Engineer: The target is a copper resistance CopC family protein from Robiginitomaculaceae.

Target sequence: MKRSVLKLTLGAFLMASLLAPTAMAHTKVQSATLEDGGVYQTMPDVFDLVFAQKVGLATFSLKDSEGKAVVVDFTPSKSREAKFSIPMPELKSGLYEMTWRAVSKDGHVVKGSLSFTVQ

Starting nanobody, numbered sequentially: QVQLVESGGGLVQPGGSLRLSCAASGFTFSPYFFAWFRQAPGKEREGVSWLFWDGGATTYVDSVKDRFTISRHNANNTVYLQMNMLKPEDTAIYYCAADVSAGPGESRDDDYYWGQGTQVTVSS

Backbone model:
Amino acid sequence: MKRSVLKLTLGAFLMASLLAPTAMAHTKVQSATLEDGGVYQTMPDVFDLVFAQKVGLATFSLKDSEGKAVVVDFTPSKSREAKFSIPMPELKSGLYEMTWRAVSKDGHVVKGSLSFTVQ
Amino acid sequence: QVQLVESGGGLVQPGGSLRLSCAASGFTFSPYFFAWFRQAPGKEREGVSWLFWDGGATTYVDSVKDRFTISRHNANNTVYLQMNMLKPEDTAIYYCAADVSAGPGESRDDDYYWGQGTQVTVSS
């Protein structure tokens, strides 16, 4: 147990590890029906997207593995809400990416995305 | 280099209309959105309207909803703000802004390109 430097380094390293700051990009989204990186054999009829505060949901898009847009029955919200329910289309097996943009009350744009696989 | 140039501001009576233009140039690829912001005397700058370039979605702050309309010219990255039924509280410097950031998370003011602003004064 030689060096006091080792003790200080270990303590500081543990404090930094406990803070796990990588989730800062998702603080505005509270929950979603699908998980990023998820693999699904059956798709829900509706994708629920829940924000930590009321937002105006301005865009929502879904792309297949070739980058082609998949038609989604989405209309930009007319009012600020915390929860949005978006009907899911029928999807073939493959990898998909969904992305969205929302506007908070103070005018900031919140962007999110997730990828998932249909088997 | 990216430039945004606003025009169309001026003095107008309450109930009047103005149309602001934002001519955008110098982008190597399309921005994710254009927006109008405004700053009234003694207040912080606030967002007014957003136009999301892909899909053309628009949104507005509640105080201007149904009075203001954001739109674009398809070919040349020009964005407009049609302002109808103007009120004295709409008096402000109006700024055009554009965001090209791709990452997840919140877009912030220092991530935008900004114009120099155009004055709108609504006074009887």
């Amino acid at each position: 147990m030689k060096r006091s430097v080792l003790k200080l380094t270990l303590g500081a390293f543990l404090m930094a590890s406990l803070l796990a700051p990588t989730a800062m990009a998702h603080t505005k989204v509270q929950s979603a029906t699908l998980e990023d990186g998820g693999v699904y054999q059956t798709m829900p009829d509706v994708f629920d997207l829940v924000f930590a505060q009321k937002v105006g949901l301005a865009t929502f898009s879904l792309k297949d593995s070739e980058g082609k847009a998949v038609v989604v029955d989405f209309t930009p919200s007319k009012s600020r809400e915390a929860k949005f329910s978006i009907p899911m289309p029928e999807l073939k097996s493959g990898l998909y990416e969904m992305t969205w943009r929302a506007v908070s009350k103070d005018g900031h744009v919140v962007k999110g995305s997730l990828s998932f696989t249909v088997q | 280099q990216v430039q945004l140039v606003e025009s169309g501001g001026g003095l107008v009576q309450p109930g009047g209309s103005l149309r602001l233009s934002c001519a955008a140039s110098g982008f190597t690829f399309s921005p994710y959105f254009f927006a109008w912001f405004r700053q009234a005397p003694g207040k912080e700058r606030e967002g007014v309207s957003w136009l999301f370039w892909d899909g053309g979605a628009t949104t507005y702050v509640d105080s201007v909803k149904d009075r203001f309309t954001i739109s674009r010219h398809n070919a040349n990255n020009t964005v407009y703000l049609q302002m109808n039924m103007l009120k004295p509280e709409d008096t402000a410097i109006y700024y055009c802004a554009a965001d090209v950031s791709a990452g997840p998370g919140e877009s912030r003011d220092d991530d935008y390109y900004w114009g120099q602003g155009t004055q709108v004064t609504v006074s009887s």

Analyst: All structures and binding effects here are computed predictions, not laboratory measurements.

Engineer: What does p.Tyr112Met do in the binder's CDR3?

Analyst: The starting design has no reliable placement on the target, so Tyr112 has no known partner. The variant comes out behind in the prediction. Its placement is also uncertain, leaving no contacts to explain why.

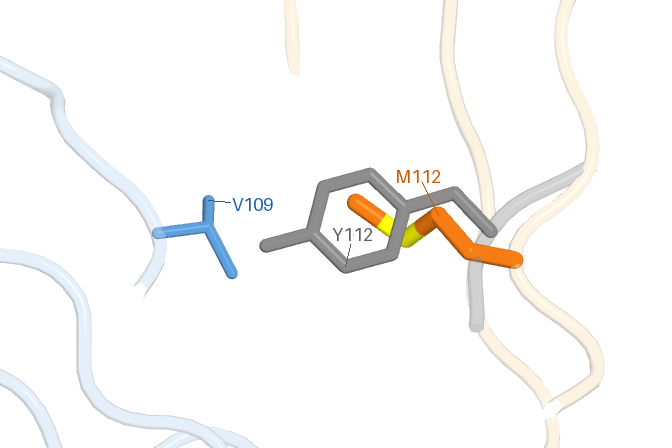
The site of p.Tyr112Met near target Val109, with the old binder overlaid on the new pose, the old side chain gray, the new one orange and the target blue. Dashes in these pictures mark polar contacts in a single prediction; the text goes by what most predictions agree on, which may be fewer bonds.

Engineer: And p.Gly55Thr, in CDR2?

Analyst: Gly55 has no assignable contacts either. This variant comes out ahead in the prediction and becomes the running best. A credible pose appears, with Thr55 brushing target Thr59 and Arg101. Threonine restricts the backbone more than glycine does, so it may steady the loop.

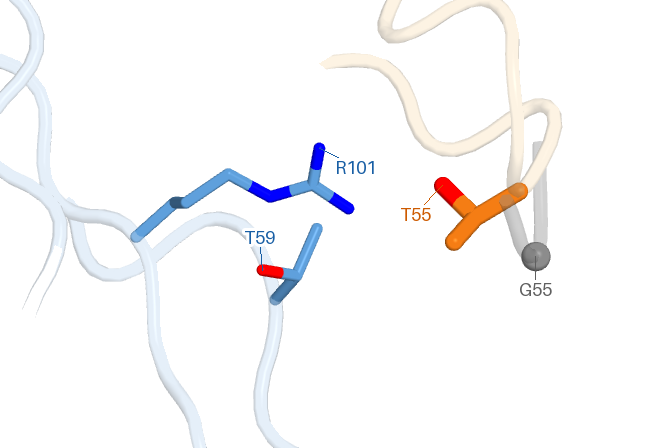
The p.Gly55Thr site with target Thr59 and Arg101.

Engineer: With Thr55 kept, what about p.Asp99Glu in CDR3?

Analyst: Asp99 has no lasting contact with the target. The prediction puts the variant about level with the running best, so it is not kept. The longer Glu99 reaches target Lys111 for a salt bridge, but that brings no clear gain in this setting.

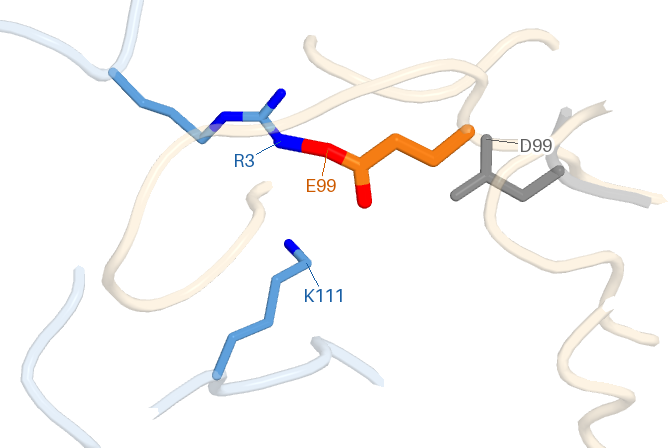
The p.Asp99Glu site with target Arg3 and Lys111.

Engineer: How does p.Ala102Gln fare in the same loop?

Analyst: Ala102 only grazes target Lys111. With glutamine, the design falls behind in the prediction and loses its reliable placement. So faint an original contact does not explain that.

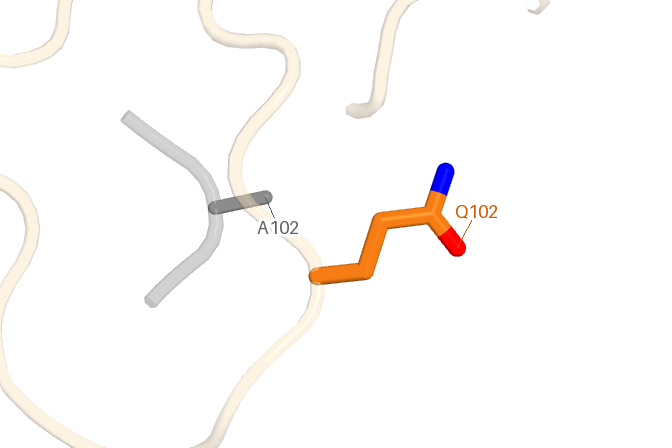
The p.Ala102Gln site, with no target residue close enough to draw.

Engineer: What about p.Ser107Ile, further along CDR3?

Analyst: Binder Ser107 hydrogen bonds to the backbone of target Val109 through both its own backbone and its hydroxyl. The variant comes out behind in the prediction, and its pose is uncertain. Isoleucine lacks the hydroxyl, and its branched bulk may crowd a spot where the backbones meet.

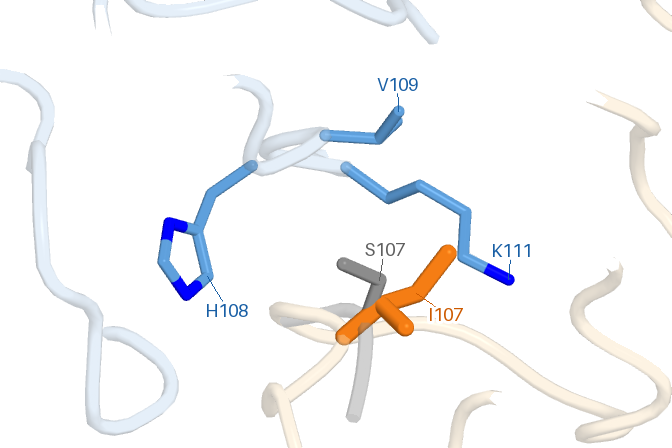
The p.Ser107Ile site with target His108, Val109 and Lys111.

Engineer: And p.Thr58Phe in CDR2?

Analyst: Binder Thr58 makes glancing contact with Pro76, in a target loop. The prediction places this variant behind, without a dependable pose. A large ring may fit poorly at this edge, though the contacts do not establish that.

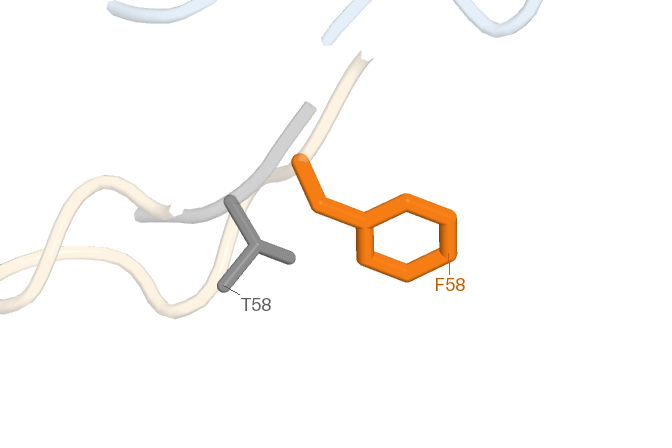
The p.Thr58Phe site, with no target residue within drawing range.

Engineer: What happens with p.Phe52Val, also in CDR2?

Analyst: Phe52 rests against target Ala58, Thr59, Arg101 and Val109, all in strands. Valine comes out behind in the prediction, and the binder no longer settles convincingly. It is hydrophobic too, but probably too small to cover the surface that the ring spans.

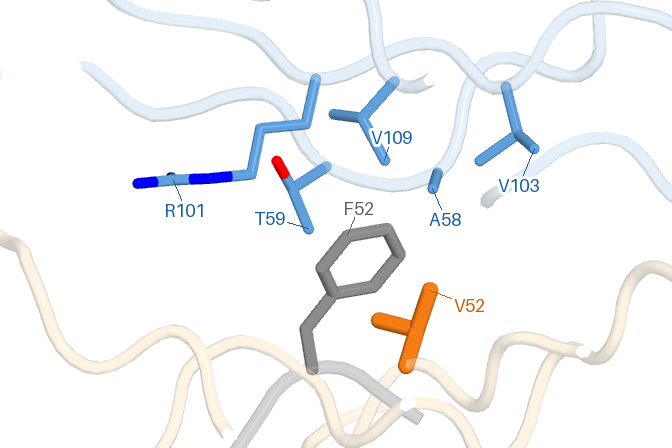
The p.Phe52Val site with target Ala58, Thr59, Arg101, Val103 and Val109.

Engineer: What does p.Asp54Glu do nearby?

Analyst: Asp54 forms a salt bridge with target Arg101. The variant moves ahead in the prediction and is the new running best. The pose shifts, and Glu54 gives up the bridge, only skimming target Ser61. Binder Thr55 now hydrogen bonds to the backbone of target Ala58 and leans on target Thr59, while binder Ala57 meets that same Ala58.

Hydrogen bonds are lost from binder Trp50 to target Gly107, from the binder's Ser107 side chain to target Val109, and from binder Asp109 to target His108. The closer seating of CDR2 apparently outweighs these losses.

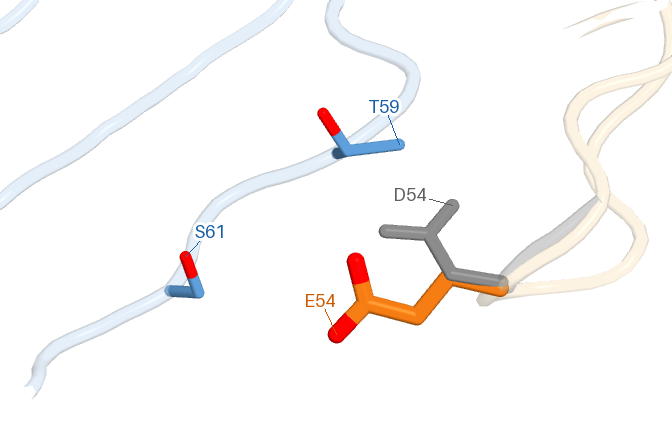
The p.Asp54Glu site with target Thr59 and Ser61, the old binder overlaid on the new pose.

Engineer: Building on Glu54, how does p.Trp53Phe + p.Asp99Glu + p.Ser101Gly + p.Ala102Glu compare?

Analyst: Trp53 in CDR2 and Asp99 in CDR3 have no persistent target partners. The Ser101 backbone hydrogen bonds to target Arg101, and Ala102 grazes target Arg101 and Lys111. The combination comes out ahead in the prediction, and all its mutations carry forward.

Glu99 now forms salt bridges with both Arg101 and Lys111. Gly101 keeps the backbone bond, Glu102 brushes Lys111, and Phe53 still lacks a partner. Binder Phe33 settles against Arg101 and binder Asp111 pairs with Lys111, while Phe52 leaves target Val109. Better pairing with the target's positive charges is a plausible reason, but this variant cannot apportion the credit.

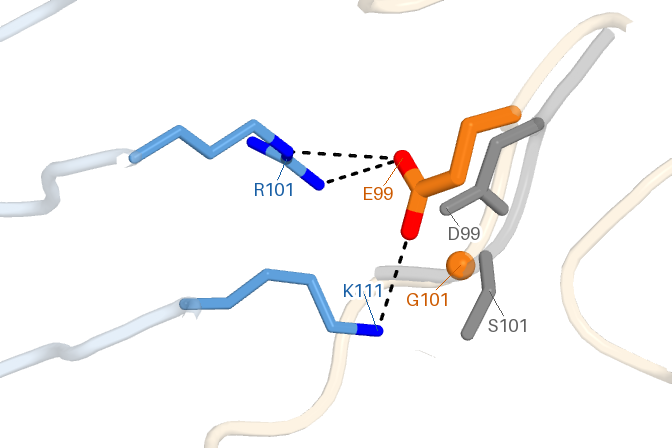
The p.Ser101Gly and p.Asp99Glu sites with target Arg101 and Lys111.

Engineer: What about p.Phe52Trp + p.Pro104Gly?

Analyst: Phe52 now lies against target Ala58, Thr59, Arg101 and Val103, while Pro104 in CDR3 skims target Lys111, Gly112 and Ser113. The pair lands far behind in the prediction. Trp52 keeps those partners and adds Val109, and Gly104 only grazes Lys111. However, binder Phe33 loses Arg101, and Thr55 loses its hold on Ala58 and Thr59. The larger ring may displace its neighbors, or glycine may loosen CDR3, and the effects cannot be separated.

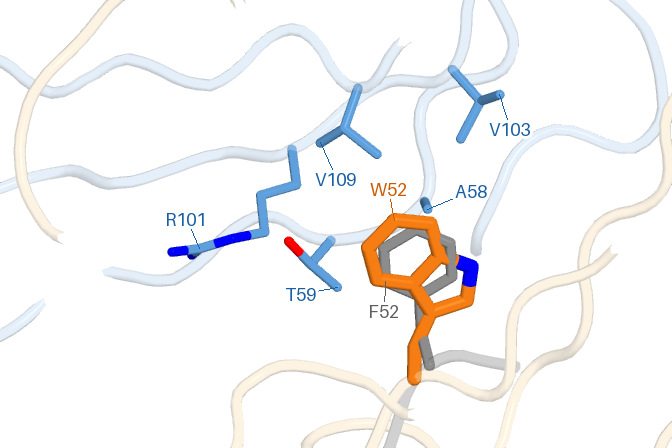
The p.Phe52Trp site with target Ala58, Thr59, Arg101, Val103 and Val109.

Engineer: And p.Glu99Asp on its own?

Analyst: Glu99 bridges target Arg101 and Lys111. Restoring aspartate leaves the design far behind in the prediction. Asp99 forms neither salt bridge and merely brushes Arg101 and Val109. Binder Phe33 loses Arg101, Trp50 loses Val109, and Gly103 loses its backbone bond to Lys111. New contacts from binder Tyr32 to target Thr59 and binder Arg108 to target His108 do not compensate.

The charge is unchanged, so reach is the likely issue. Since glutamate made little difference earlier, its value seems to depend on the surrounding mutations and pose.

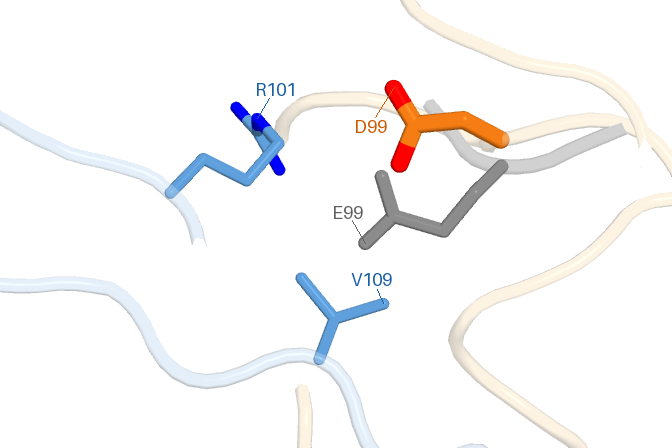
The p.Glu99Asp site with target Arg101 and Val109, the old binder overlaid on the new pose.

Engineer: How does p.Ser107Ala + p.Asp110Glu fare in CDR3?

Analyst: Ser107 bonds backbone to backbone with target Val109, and Asp110 has no regular partner. The prediction puts this pair ahead, making it the running best. Ala107 keeps the bond and also nestles against Val109, while Glu110 remains unengaged. A methyl group plausibly suits this close, hydrophobic spot where isoleucine may be too large, though a contribution from Glu110 cannot be excluded.

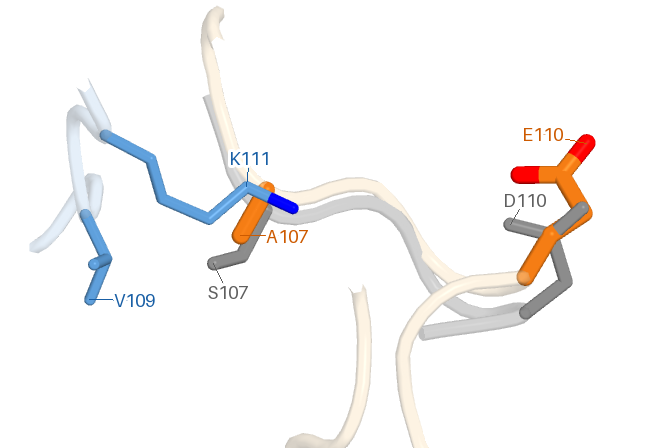
The p.Ser107Ala and p.Asp110Glu sites with target Val109 and Lys111.

Engineer: What does p.Phe34Met do in CDR1?

Analyst: Phe34 makes no sustained contact with the target. The variant comes out roughly even in the prediction, and the running best stands. Met34 makes none either, consistent with a position outside the interface that tolerates another hydrophobic residue.

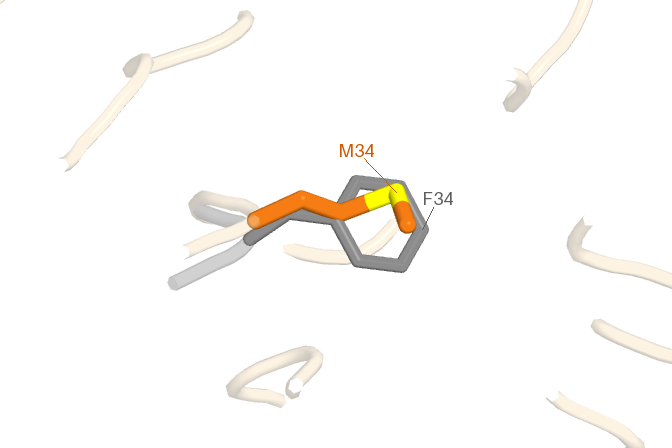
The p.Phe34Met site, with no target residue near enough to show.

Engineer: What about p.Trp50Ser + p.Gly103Trp + p.Gly105Val + p.Ala107Met?

Analyst: Trp50 in CDR2 covers target Val103, Gly107 and Val109. In CDR3, the backbones of Gly103 and Gly105 hydrogen bond to target Lys111, and Ala107 bonds to and rests on Val109. This variant falls far behind in the prediction, with no trustworthy pose. It removes a broad hydrophobic surface and adds bulk where CDR3 runs close to a target strand. Either could be harmful, so no single mutation takes the blame.

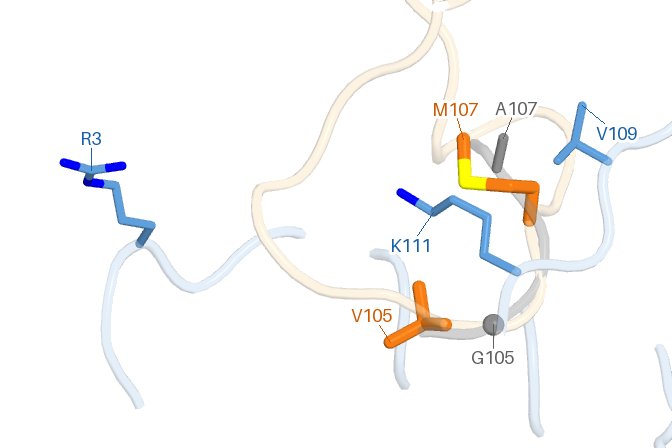
The p.Ala107Met and p.Gly105Val sites with target Arg3, Val109 and Lys111.

Engineer: And p.Phe52Tyr + p.Glu54Ile + p.Arg108Asp + p.Tyr112Val?

Analyst: Phe52 sits on target Ala58, Thr59, Arg101 and Val103, and Glu54 now leans on Thr59. In CDR3, Arg108 has no stable partner and Tyr112 grazes target Val109. The set comes out far behind in the prediction, and its placement is unreliable. An added hydroxyl at 52 or branching at 54 could unseat CDR2, but the CDR3 mutations could equally be responsible.

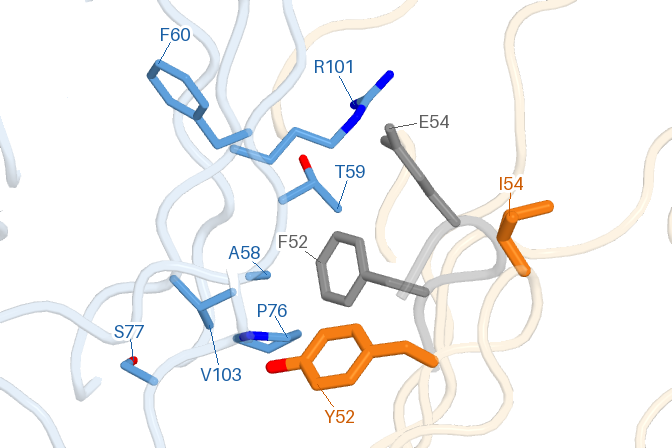
The p.Phe52Tyr and p.Glu54Ile sites with target residues including Ala58, Thr59, Arg101 and Val103.

Engineer: What happens with p.Glu106Gly in CDR3?

Analyst: Glu106 lies against target His108 and hydrogen bonds to it. In the prediction, glycine drops the design far behind. Gly106 holds nothing steadily, and the losses spread: binder Gly105 loses its backbone bond to target Lys111, and binder Gly101 and Phe33 lose their contacts with target Arg101. Glu106 probably anchors the loop so that its neighbors line up, and glycine's flexibility may compound the loss.

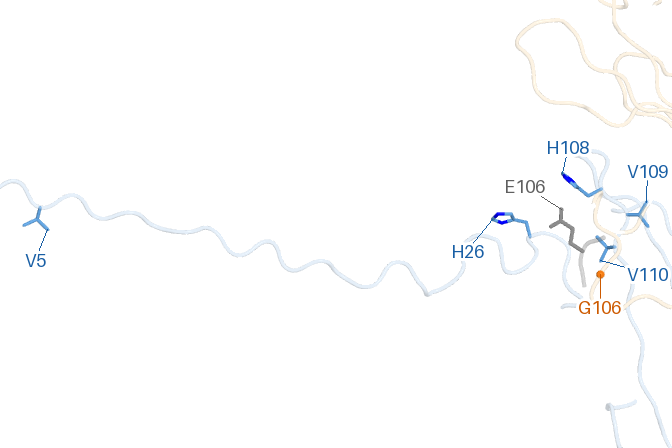
The p.Glu106Gly site with target residues including His26, His108, Val109 and Val110.

Engineer: And p.Trp50Leu in CDR2?

Analyst: Trp50 spans target Val103, Gly107 and Val109. The variant comes out behind in the prediction. Leu50 retains only Val109, and a new contact between binder Val61 and target Asp106 does not make up the difference. The patch seems to need the breadth of tryptophan's ring as well as its hydrophobicity.

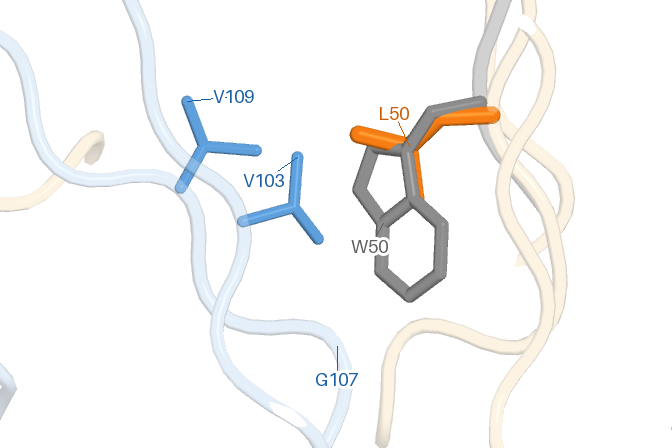
The p.Trp50Leu site with target Val103, Gly107 and Val109.

Engineer: Which design is best overall?

Analyst: The one carrying p.Trp53Phe + p.Asp54Glu + p.Gly55Thr + p.Asp99Glu + p.Ser101Gly + p.Ala102Glu + p.Ser107Ala + p.Asp110Glu. It comes out far ahead of the start in the prediction, with a confidently modelled interface.

Its sequence is: QVQLVESGGGLVQPGGSLRLSCAASGFTFSPYFFAWFRQAPGKEREGVSWLFFETGATTYVDSVKDRFTISRHNANNTVYLQMNMLKPEDTAIYYCAAEVGEGPGEARDEDYYWGQGTQVTVSS

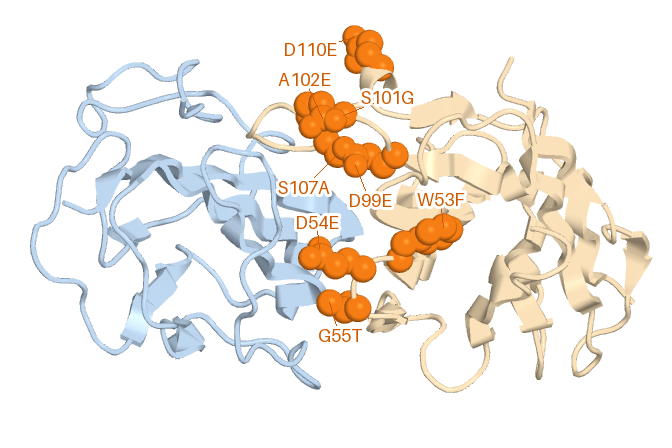
The whole final complex, with the target pale blue, the binder pale orange and the side chains that differ from the start as orange spheres.

Engineer: What does this target want from a binder?

Analyst: The predictions favor aromatic cover for its exposed strands: binder Trp50 over target Val103, Gly107 and Val109, Phe52 over Ala58, Thr59, Arg101 and Val103, and Tyr32 and Phe33 against Arg101. Beside these, binder Glu54 and Thr55 seat CDR2 at target Ala58 and Thr59.

They also favor acidic side chains with enough reach. Binder Glu99 pairs with target Arg101 and Lys111, and Glu106 hydrogen bonds to His108. Binder Asp111 and Asp62 add salt bridges to target Lys111 and Arg80, though neither is varied here.

Small CDR3 residues appear to let the backbone approach closely, with binder Gly101 bonding to target Arg101, Gly103 and Gly105 to Lys111, and Ala107 to Val109. The predictions argue against shrinking the rings at binder positions 50 and 52, shortening Glu99, removing the Glu106 side chain, or putting bulky residues at 58 or 107.